# Side chains at the interface: a minibinder for a nucleotidyl transferase domain

The target is a bacterial protein containing a polymerase nucleotidyl transferase domain.

Target sequence: MRRALAGNLRDRLFRHRDEVRRIVVEYHAADPRVFGSVARDEATESSDVDLLVDFTPEAGLLDEIGLRLALADLLHADVDVVASDTLRGDLRDRILREAVPV

Starting binder, 92 residues: SKKISPKEFAESVYEKYKEGRIKPKNREKFINLLEKILLEALEKGIISEEAFDFSEEDENFEEKRDKIALKLIKNFKKGKLPLMDKLKKVLQ

Computed backbone of the complex, before any changes:
Amino acid sequence: MRRALAGNLRDRLFRHRDEVRRIVVEYHAADPRVFGSVARDEATESSDVDLLVDFTPEAGLLDEIGLRLALADLLHADVDVVASDTLRGDLRDRILREAVPV
Amino acid sequence: SKKISPKEFAESVYEKYKEGRIKPKNREKFINLLEKILLEALEKGIISEEAFDFSEEDENFEEKRDKIALKLIKNFKKGKLPLMDKLKKVLQ
Repeated sequence: MRRALAGNLRDRLFRHRDEVRRIVVEYHAADPRVFGSVARDEATESSDVDLLVDFTPEAGLLDEIGLRLALADLLHADVDVVASDTLRGDLRDRILREAVPV
Repeated sequence: SKKISPKEFAESVYEKYKEGRIKPKNREKFINLLEKILLEALEKGIISEEAFDFSEEDENFEEKRDKIALKLIKNFKKGKLPLMDKLKKVLQ
């Protein structure tokens, strides 16, 4: 029981993919992709989930905060939400190469 | 044990988000508005007084703070916390 509940963070993310996608839309975002340690399957129990999204023009200032909080509540893990339009240069290219659609 | 005040709550939220992509323009205005929003939520029964029965010393402090913040945002999206519109104007 305890080992099943402490399962791989990547597996937990994708097991909840339908609800993740619904929450993303609820907060006026689209195209969720995971990057960082979860995408590389190197995450530990203390790792953050790094999520890349596209916020729509309808997104308000509170949608980013709400999305992060709602996903952290769902996944029982810290979630960092990155808006794709904030990425530049070589960092952008590296993140886009490793990002995995949710 | 200890009980976080609405002001202490608002200060903690400010400290968490002041370095984010979307951040407060004015510290005092943000904190004062969030205090008023918490009072509105308490008066409307959206948040109970017992929800504040924790402190910065609690091991689960950030989780408890964040659950309250999420509840405020969810109820704002339902149209129940109109003062949140003013808070949006204090954010970049």

The largely helical site comprises target residues Glu26 to His28, Glu58, Leu61 to Gly66, Arg68 to Ala70, and Asp73. The binder meets it with helices 1, 3 and 4 and a loop.

All structures and binding outcomes here are computed, not measured. Each mutant is made from, and compared with, the current lead, initially the starting binder.

## Ile73 to Met

Problem: Would the binder bind better or worse after Ile73 to Met?

Solution: Worse, by prediction. On helix 3, Ile73 rests against target Ile65 and Gly66. The mutant cannot be placed reliably; perhaps long, flexible methionine fits that shallow surface less well.

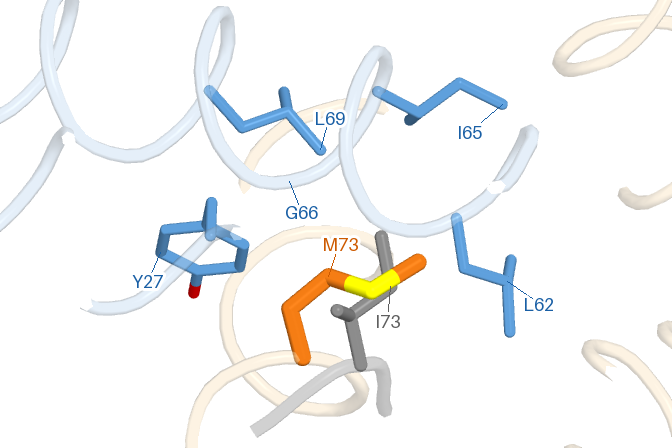
Ile73 to Met near target Tyr27, Leu62, Ile65, Gly66 and Leu69, with the old side chain gray, the new orange and target residues blue. These views use one predicted model apiece and draw its polar contacts as dashes; the text counts only contacts that most of the models share.

## Asp66 to Ile

Problem: State how Asp66 to Ile alters the interaction.

Solution: The predicted interaction is greatly diminished. Asp66, on helix 3, touches target Leu69. Isoleucine might seem a natural partner for leucine, yet the mutant has no dependable pose, and the contacts do not say why.

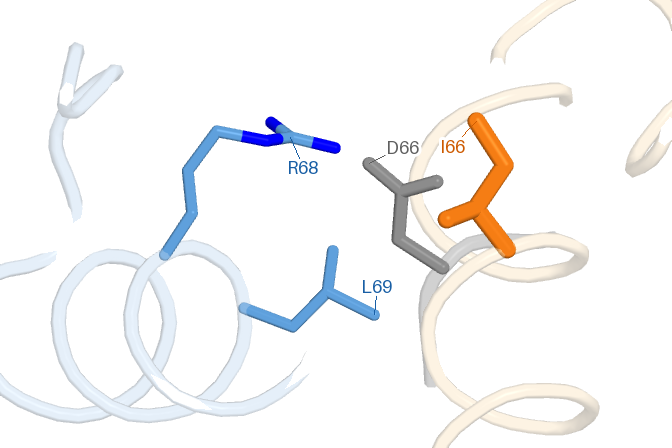
Asp66 to Ile, overlaid on the earlier pose, with target Arg68 and Leu69.

## Leu70 to Gln

Problem: Is the Leu70 to Gln mutant stronger or weaker than the current lead?

Solution: Weaker, as modelled. Leu70, on helix 3, lies against target Leu69, Ala70 and Asp73. Glutamine leaves the binder's placement uncertain, plausibly because its polar amide is costly to bury.

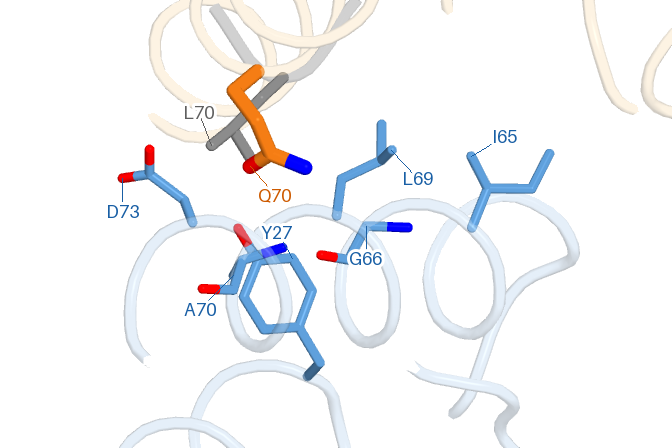
Leu70 to Gln, overlaid on the earlier pose, with target Leu69, Ala70 and Asp73.

## Ala69 to Leu

Problem: For Ala69 to Leu, indicate the direction of any change in binding.

Solution: Upward: predicted binding improves, and this mutant becomes the current lead. Alanine on helix 3 only grazes target Leu69, whereas leucine reaches both target Ile65 and Leu69. The added nonpolar contact presumably outweighs a lost hydrogen bond from binder Tyr17 to target Arg68.

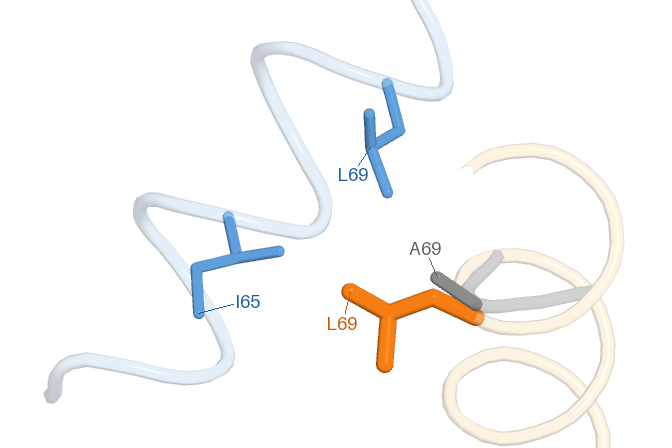
Ala69 to Leu beside target Ile65 and Leu69.

## Met84 to Val

Problem: Could you assess whether Met84 to Val makes a better or worse binder?

Solution: Neither; predicted binding stays comparable, and Met84 is retained. On helix 4, valine gives up methionine's contact with target Leu62. Binder Leu91 also leaves target Leu61 and Leu62, while binder Phe30 meets Leu61, possibly compensating.

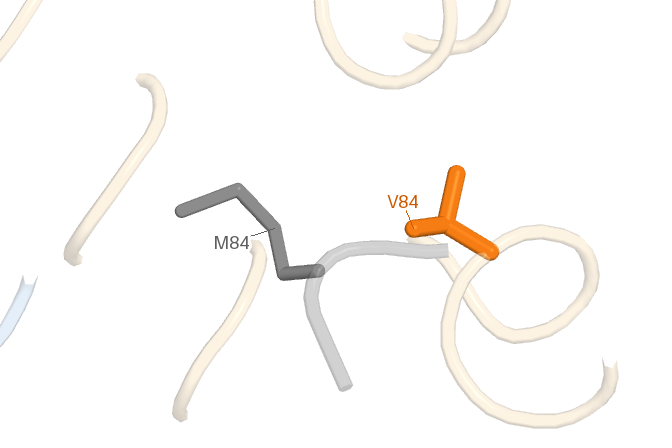
Met84 to Val, with the old binder overlaid on the new pose and no target residue near enough to draw.

## Phe76 to Trp

Problem: Would binding be better or worse after Phe76 to Trp?

Solution: Better, by prediction, and Trp76 is carried forward. In the current lead, Phe76 on helix 3 makes no consistent target contact. Tryptophan reaches target Leu62, probably because its larger ring spans the gap. Binder Tyr17 also regains its hydrogen bond to target Arg68.

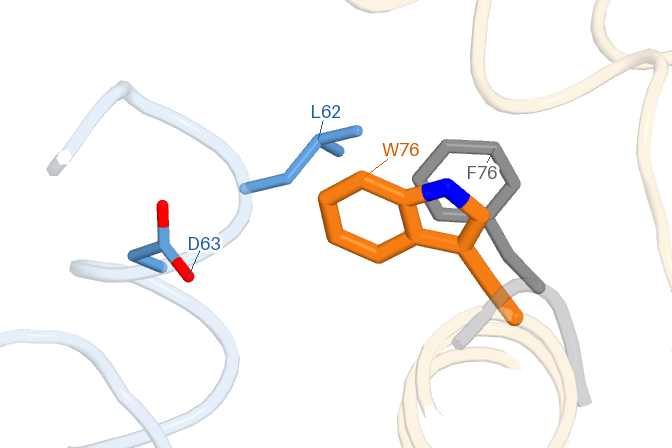
Phe76 to Trp beside target Leu62 and Asp63.

## Trp76 to Tyr

Problem: State how the Trp76 to Tyr substitution alters the interaction.

Solution: The modelled interaction is diminished. Tyrosine only brushes target Leu62, and binder Ile73 loses target Tyr27. Like phenylalanine, tyrosine has a single ring, suggesting that this position needs tryptophan's breadth.

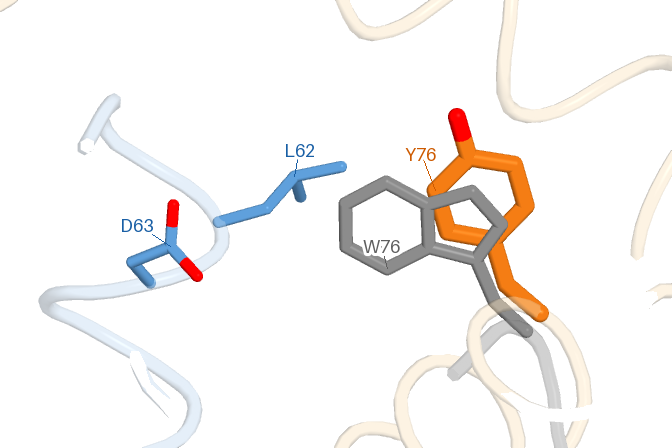
Trp76 to Tyr beside target Leu62 and Asp63.

## Leu70 to Glu

Problem: Is the Leu70 to Glu mutant a stronger or weaker binder?

Solution: Far weaker, by prediction, with no reliable pose. The substitution would put a negative charge where leucine meets target Leu69, Ala70 and Asp73. Burying a carboxylate beside another acid is the likely penalty.

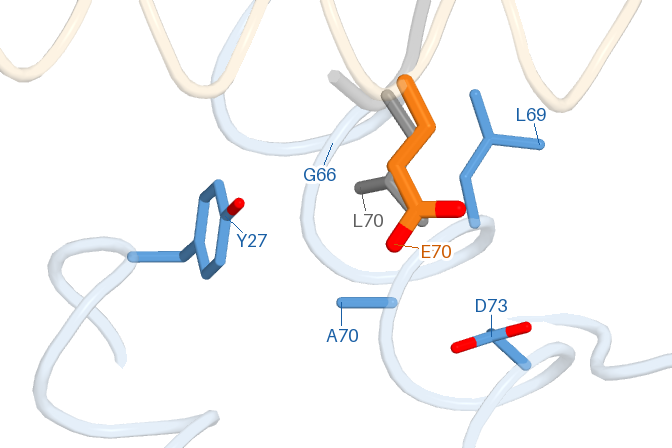
Leu70 to Glu near target Leu69, Ala70 and Asp73.

## Lys77 to Met

Problem: For Lys77 to Met, which way does binding move, if at all?

Solution: Downward: computed binding deteriorates. Lys77, on helix 3, lies along target Tyr27, hydrogen-bonds to the backbone of target Glu26 and forms a salt bridge with target Asp63. Methionine keeps only the Tyr27 contact, suggesting that the charged tip matters. Binder Leu70 and Ile73 also lose target Asp73 and Tyr27, respectively.

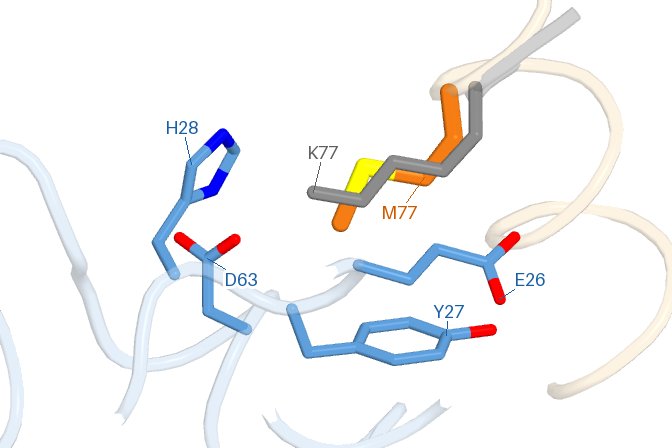
Lys77 to Met near target Glu26, Tyr27, His28 and Asp63.

## Lys77 to Asn

Problem: Could you judge whether Lys77 to Asn gives a better or worse binder?

Solution: A much worse binder is predicted. Asparagine skims target Glu26 and Tyr27 and forfeits the salt bridge; polarity apparently cannot replace length and charge. In the binder's loop, Arg21 loses target Ala83 and Asp85, and Ile22 loses target Gly60.

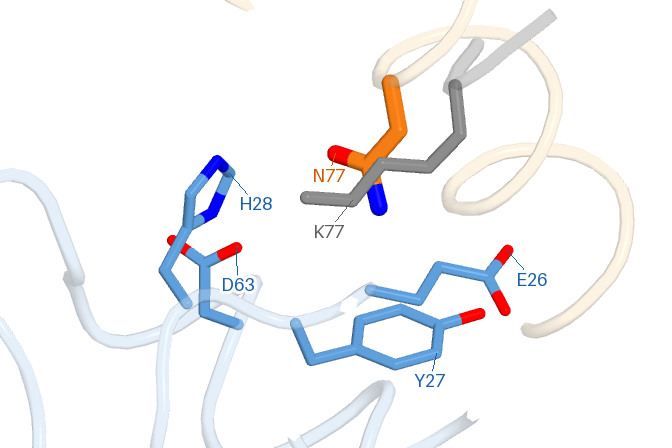
Lys77 to Asn near target Glu26, Tyr27, His28 and Asp63.

## Leu70 to Ala

Problem: Would the binder bind better or worse after Leu70 to Ala?

Solution: Worse, as modelled. Alanine keeps target Leu69 but seems too short for Ala70 and Asp73. The binder's loop loses target Gly60, Ala83 and Asp85. New contacts from binder Arg21 to target Leu61 and binder Lys77 to target His28 apparently cannot compensate.

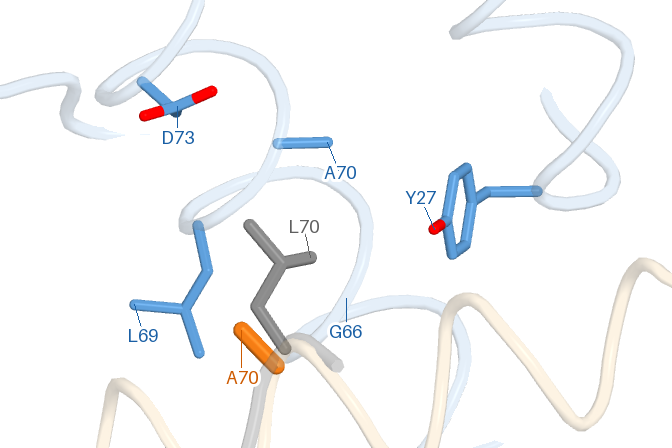
Leu70 to Ala near target Leu69, Ala70 and Asp73.

## Lys77 to Val

Problem: State what Lys77 to Val does to the interaction.

Solution: The predicted interaction is sharply diminished. Valine hardly reaches target Tyr27 and makes neither of lysine's polar contacts, while binder Arg21 loses target Ala83 and Asp85. Methionine's milder penalty suggests that a long chain against Tyr27 helps even without charge.

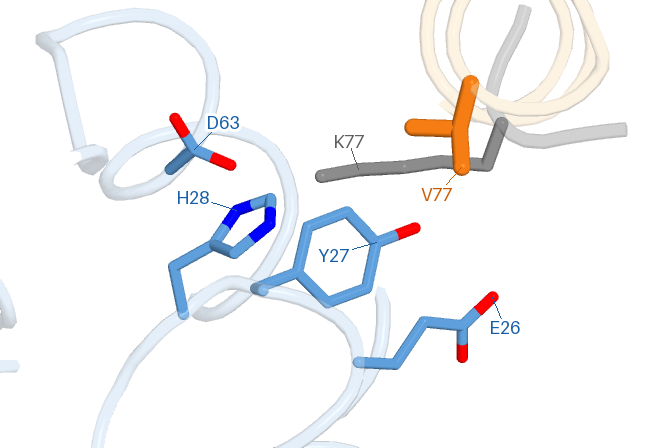
Lys77 to Val near target Glu26, Tyr27, His28 and Asp63.

## Leu69 to Lys

Problem: Is the binder's Leu69 to Lys mutant stronger or weaker than the current lead?

Solution: Far weaker, by prediction. Lysine still touches target Leu69, but loses Ile65 and brings positive charge near target Arg68. Repulsion probably compounds the poorer packing. The binder's loop again loses target Gly60, Ala83 and Asp85.

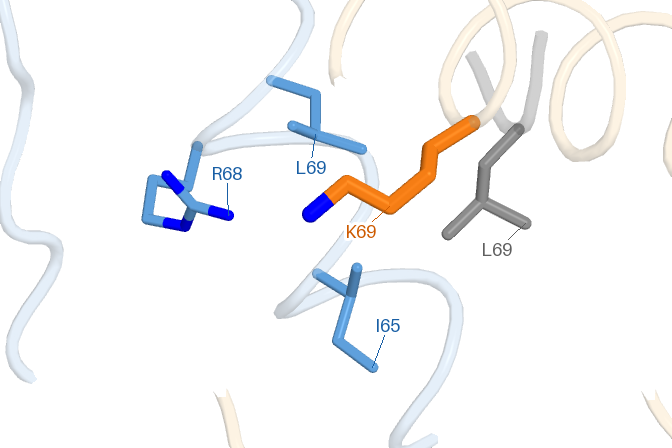
Binder Leu69 to Lys beside target Ile65, Arg68 and Leu69.

## Leu91 to Ile

Problem: For Leu91 to Ile, indicate the direction of any change in binding.

Solution: No directional change is predicted, so Leu91 stays. Both isomers contact target Leu61 and Leu62 from helix 4, suggesting that branching matters little here.

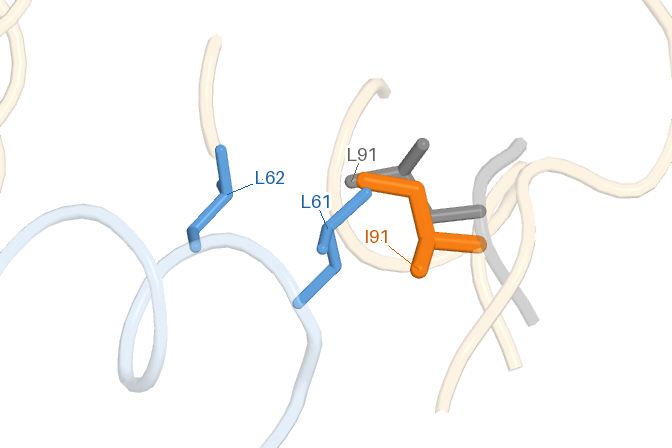
Leu91 to Ile beside target Leu61 and Leu62.

## Leu70 to Met

Problem: Could you assess whether Leu70 to Met makes a better or worse binder?

Solution: A worse binder, as computed. Methionine keeps target Leu69 and Asp73 but misses Ala70. Together with glutamine, glutamate and alanine, it suggests that this position needs leucine's shape as well as its nonpolar character.

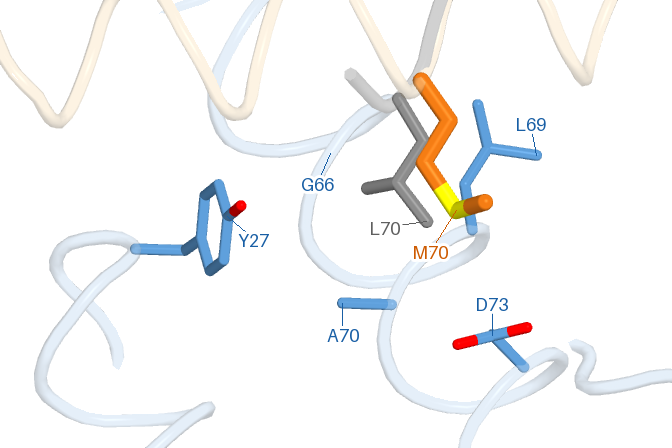
Leu70 to Met near target Leu69, Ala70 and Asp73.

## Arg21 to Asp

Problem: Would binding be better or worse after Arg21 to Asp?

Solution: Worse, by prediction. From the binder's loop, Arg21 forms salt bridges with target Glu64 and Asp85. Aspartate touches target Leu61 but sits near Glu64, probably turning attraction into repulsion. Binder Ile22, Ile73 and Lys77 also lose target Gly60, Tyr27 and Glu26, respectively.

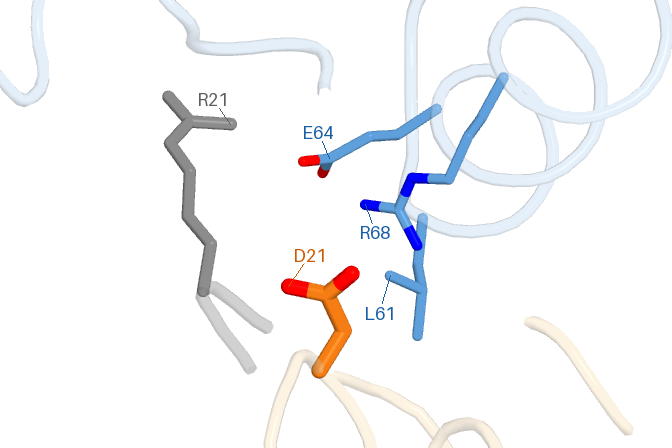
Arg21 to Asp, with the old binder overlaid on the new pose, near target Leu61, Glu64 and Arg68.

## Lys18 to Ile

Problem: State how the Lys18 to Ile substitution alters the interaction.

Solution: The predicted interaction is greatly enhanced, making this mutant the current lead. On helix 1, lysine has no lasting target contact, whereas isoleucine settles against target Leu61, as binder Arg21 now does too. Covering this leucine plausibly outweighs the losses: binder Tyr17's hydrogen bond to target Arg68, and Arg21's contacts with target Ala83 and Asp85.

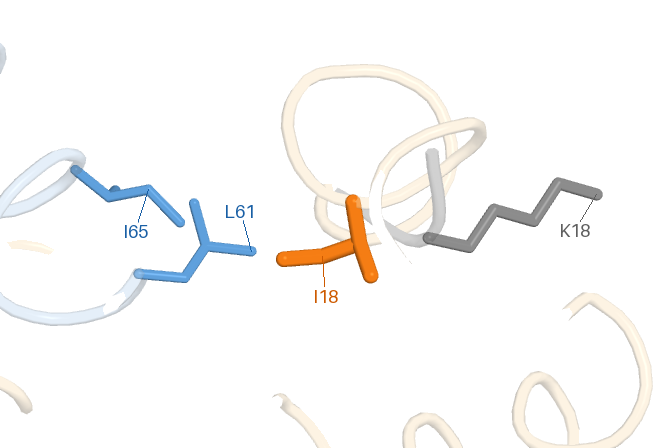
Lys18 to Ile beside target Leu61 and Ile65.

## Leu91 to Ala

Problem: Is the Leu91 to Ala mutant stronger or weaker than the current lead?

Solution: Neither; it is predicted to be about on par, and Leu91 remains. Alanine loses target Leu62 and scarcely meets Leu61. Among other gains and losses, binder Leu87 takes up Leu62 and binder Lys74 forms a salt bridge with target Asp73, which may compensate.

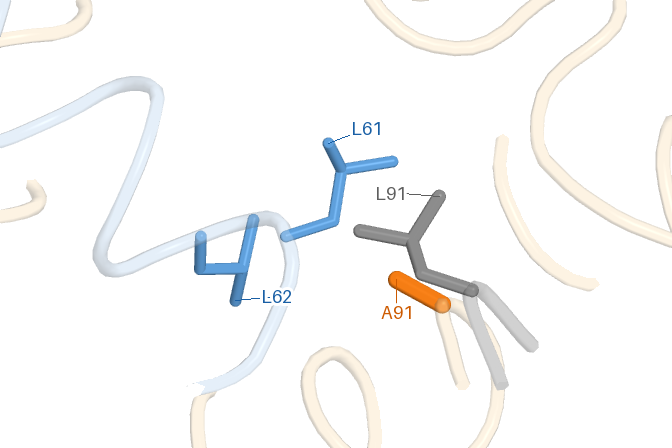
Leu91 to Ala beside target Leu61 and Leu62.

## Asp66 to Ile in the current lead

Problem: With binder Ile18, Leu69 and Trp76 present, which way does Asp66 to Ile move binding, if at all?

Solution: Downward: predicted binding deteriorates, so Asp66 stays. Either side chain touches target Leu69. Despite gains elsewhere, binder Ile18 loses target Leu61 and binder Ile73 loses target Ile65 and Gly66, suggesting an unfavorable shift in how the binder sits.

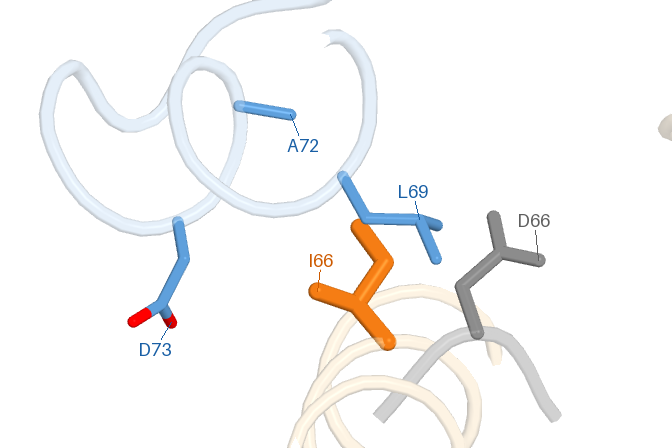
Asp66 to Ile near target Leu69, Ala72 and Asp73.

## The resulting design

The best design combines Ala69 to Leu, Phe76 to Trp and Lys18 to Ile. It is predicted to bind far better than the start, with a confidently modelled interface.

Final sequence: SKKISPKEFAESVYEKYIEGRIKPKNREKFINLLEKILLEALEKGIISEEAFDFSEEDENFEEKRDKILLKLIKNWKKGKLPLMDKLKKVLQ

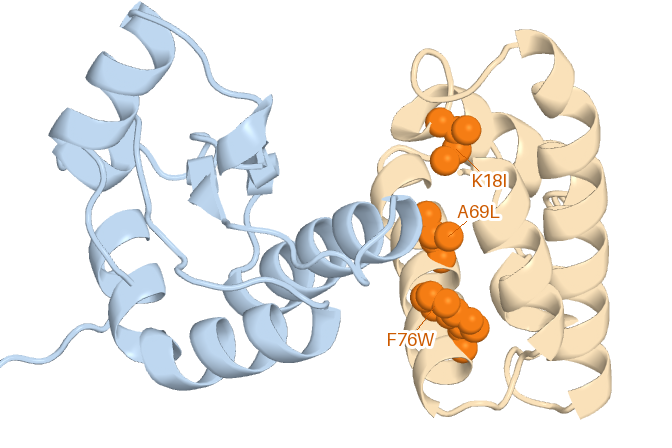
The whole final complex, with the target pale blue, the binder pale orange and side chains that differ from the start as orange spheres.

## What this target wants from a binder

The predictions favor nonpolar side chains shaped to cover the target's hydrophobic helical face. Binder Ile18 covers target Leu61, and the broad ring of binder Trp76 covers target Leu62. Binder Leu69, Leu70 and Ile73 together meet target Ile65, Gly66, Leu69 and Ala70.

Around that face, they favor long, positive side chains opposite acids: binder Lys77 runs along target Tyr27 to Asp63, and binder Arg21 pairs with target Glu64. Helix 4 appears more forgiving, accepting valine at 84 and isoleucine or alanine at 91.

On the binder, the predictions argue against lysine at 69, aspartate at 21, polar or small residues at 70, methionine at 70 or 73, smaller rings at 76, and uncharged residues at 77, especially short ones. Added hydrophobicity appears to help only where it fits: at position 66, aspartate is favored over isoleucine in both backgrounds tried.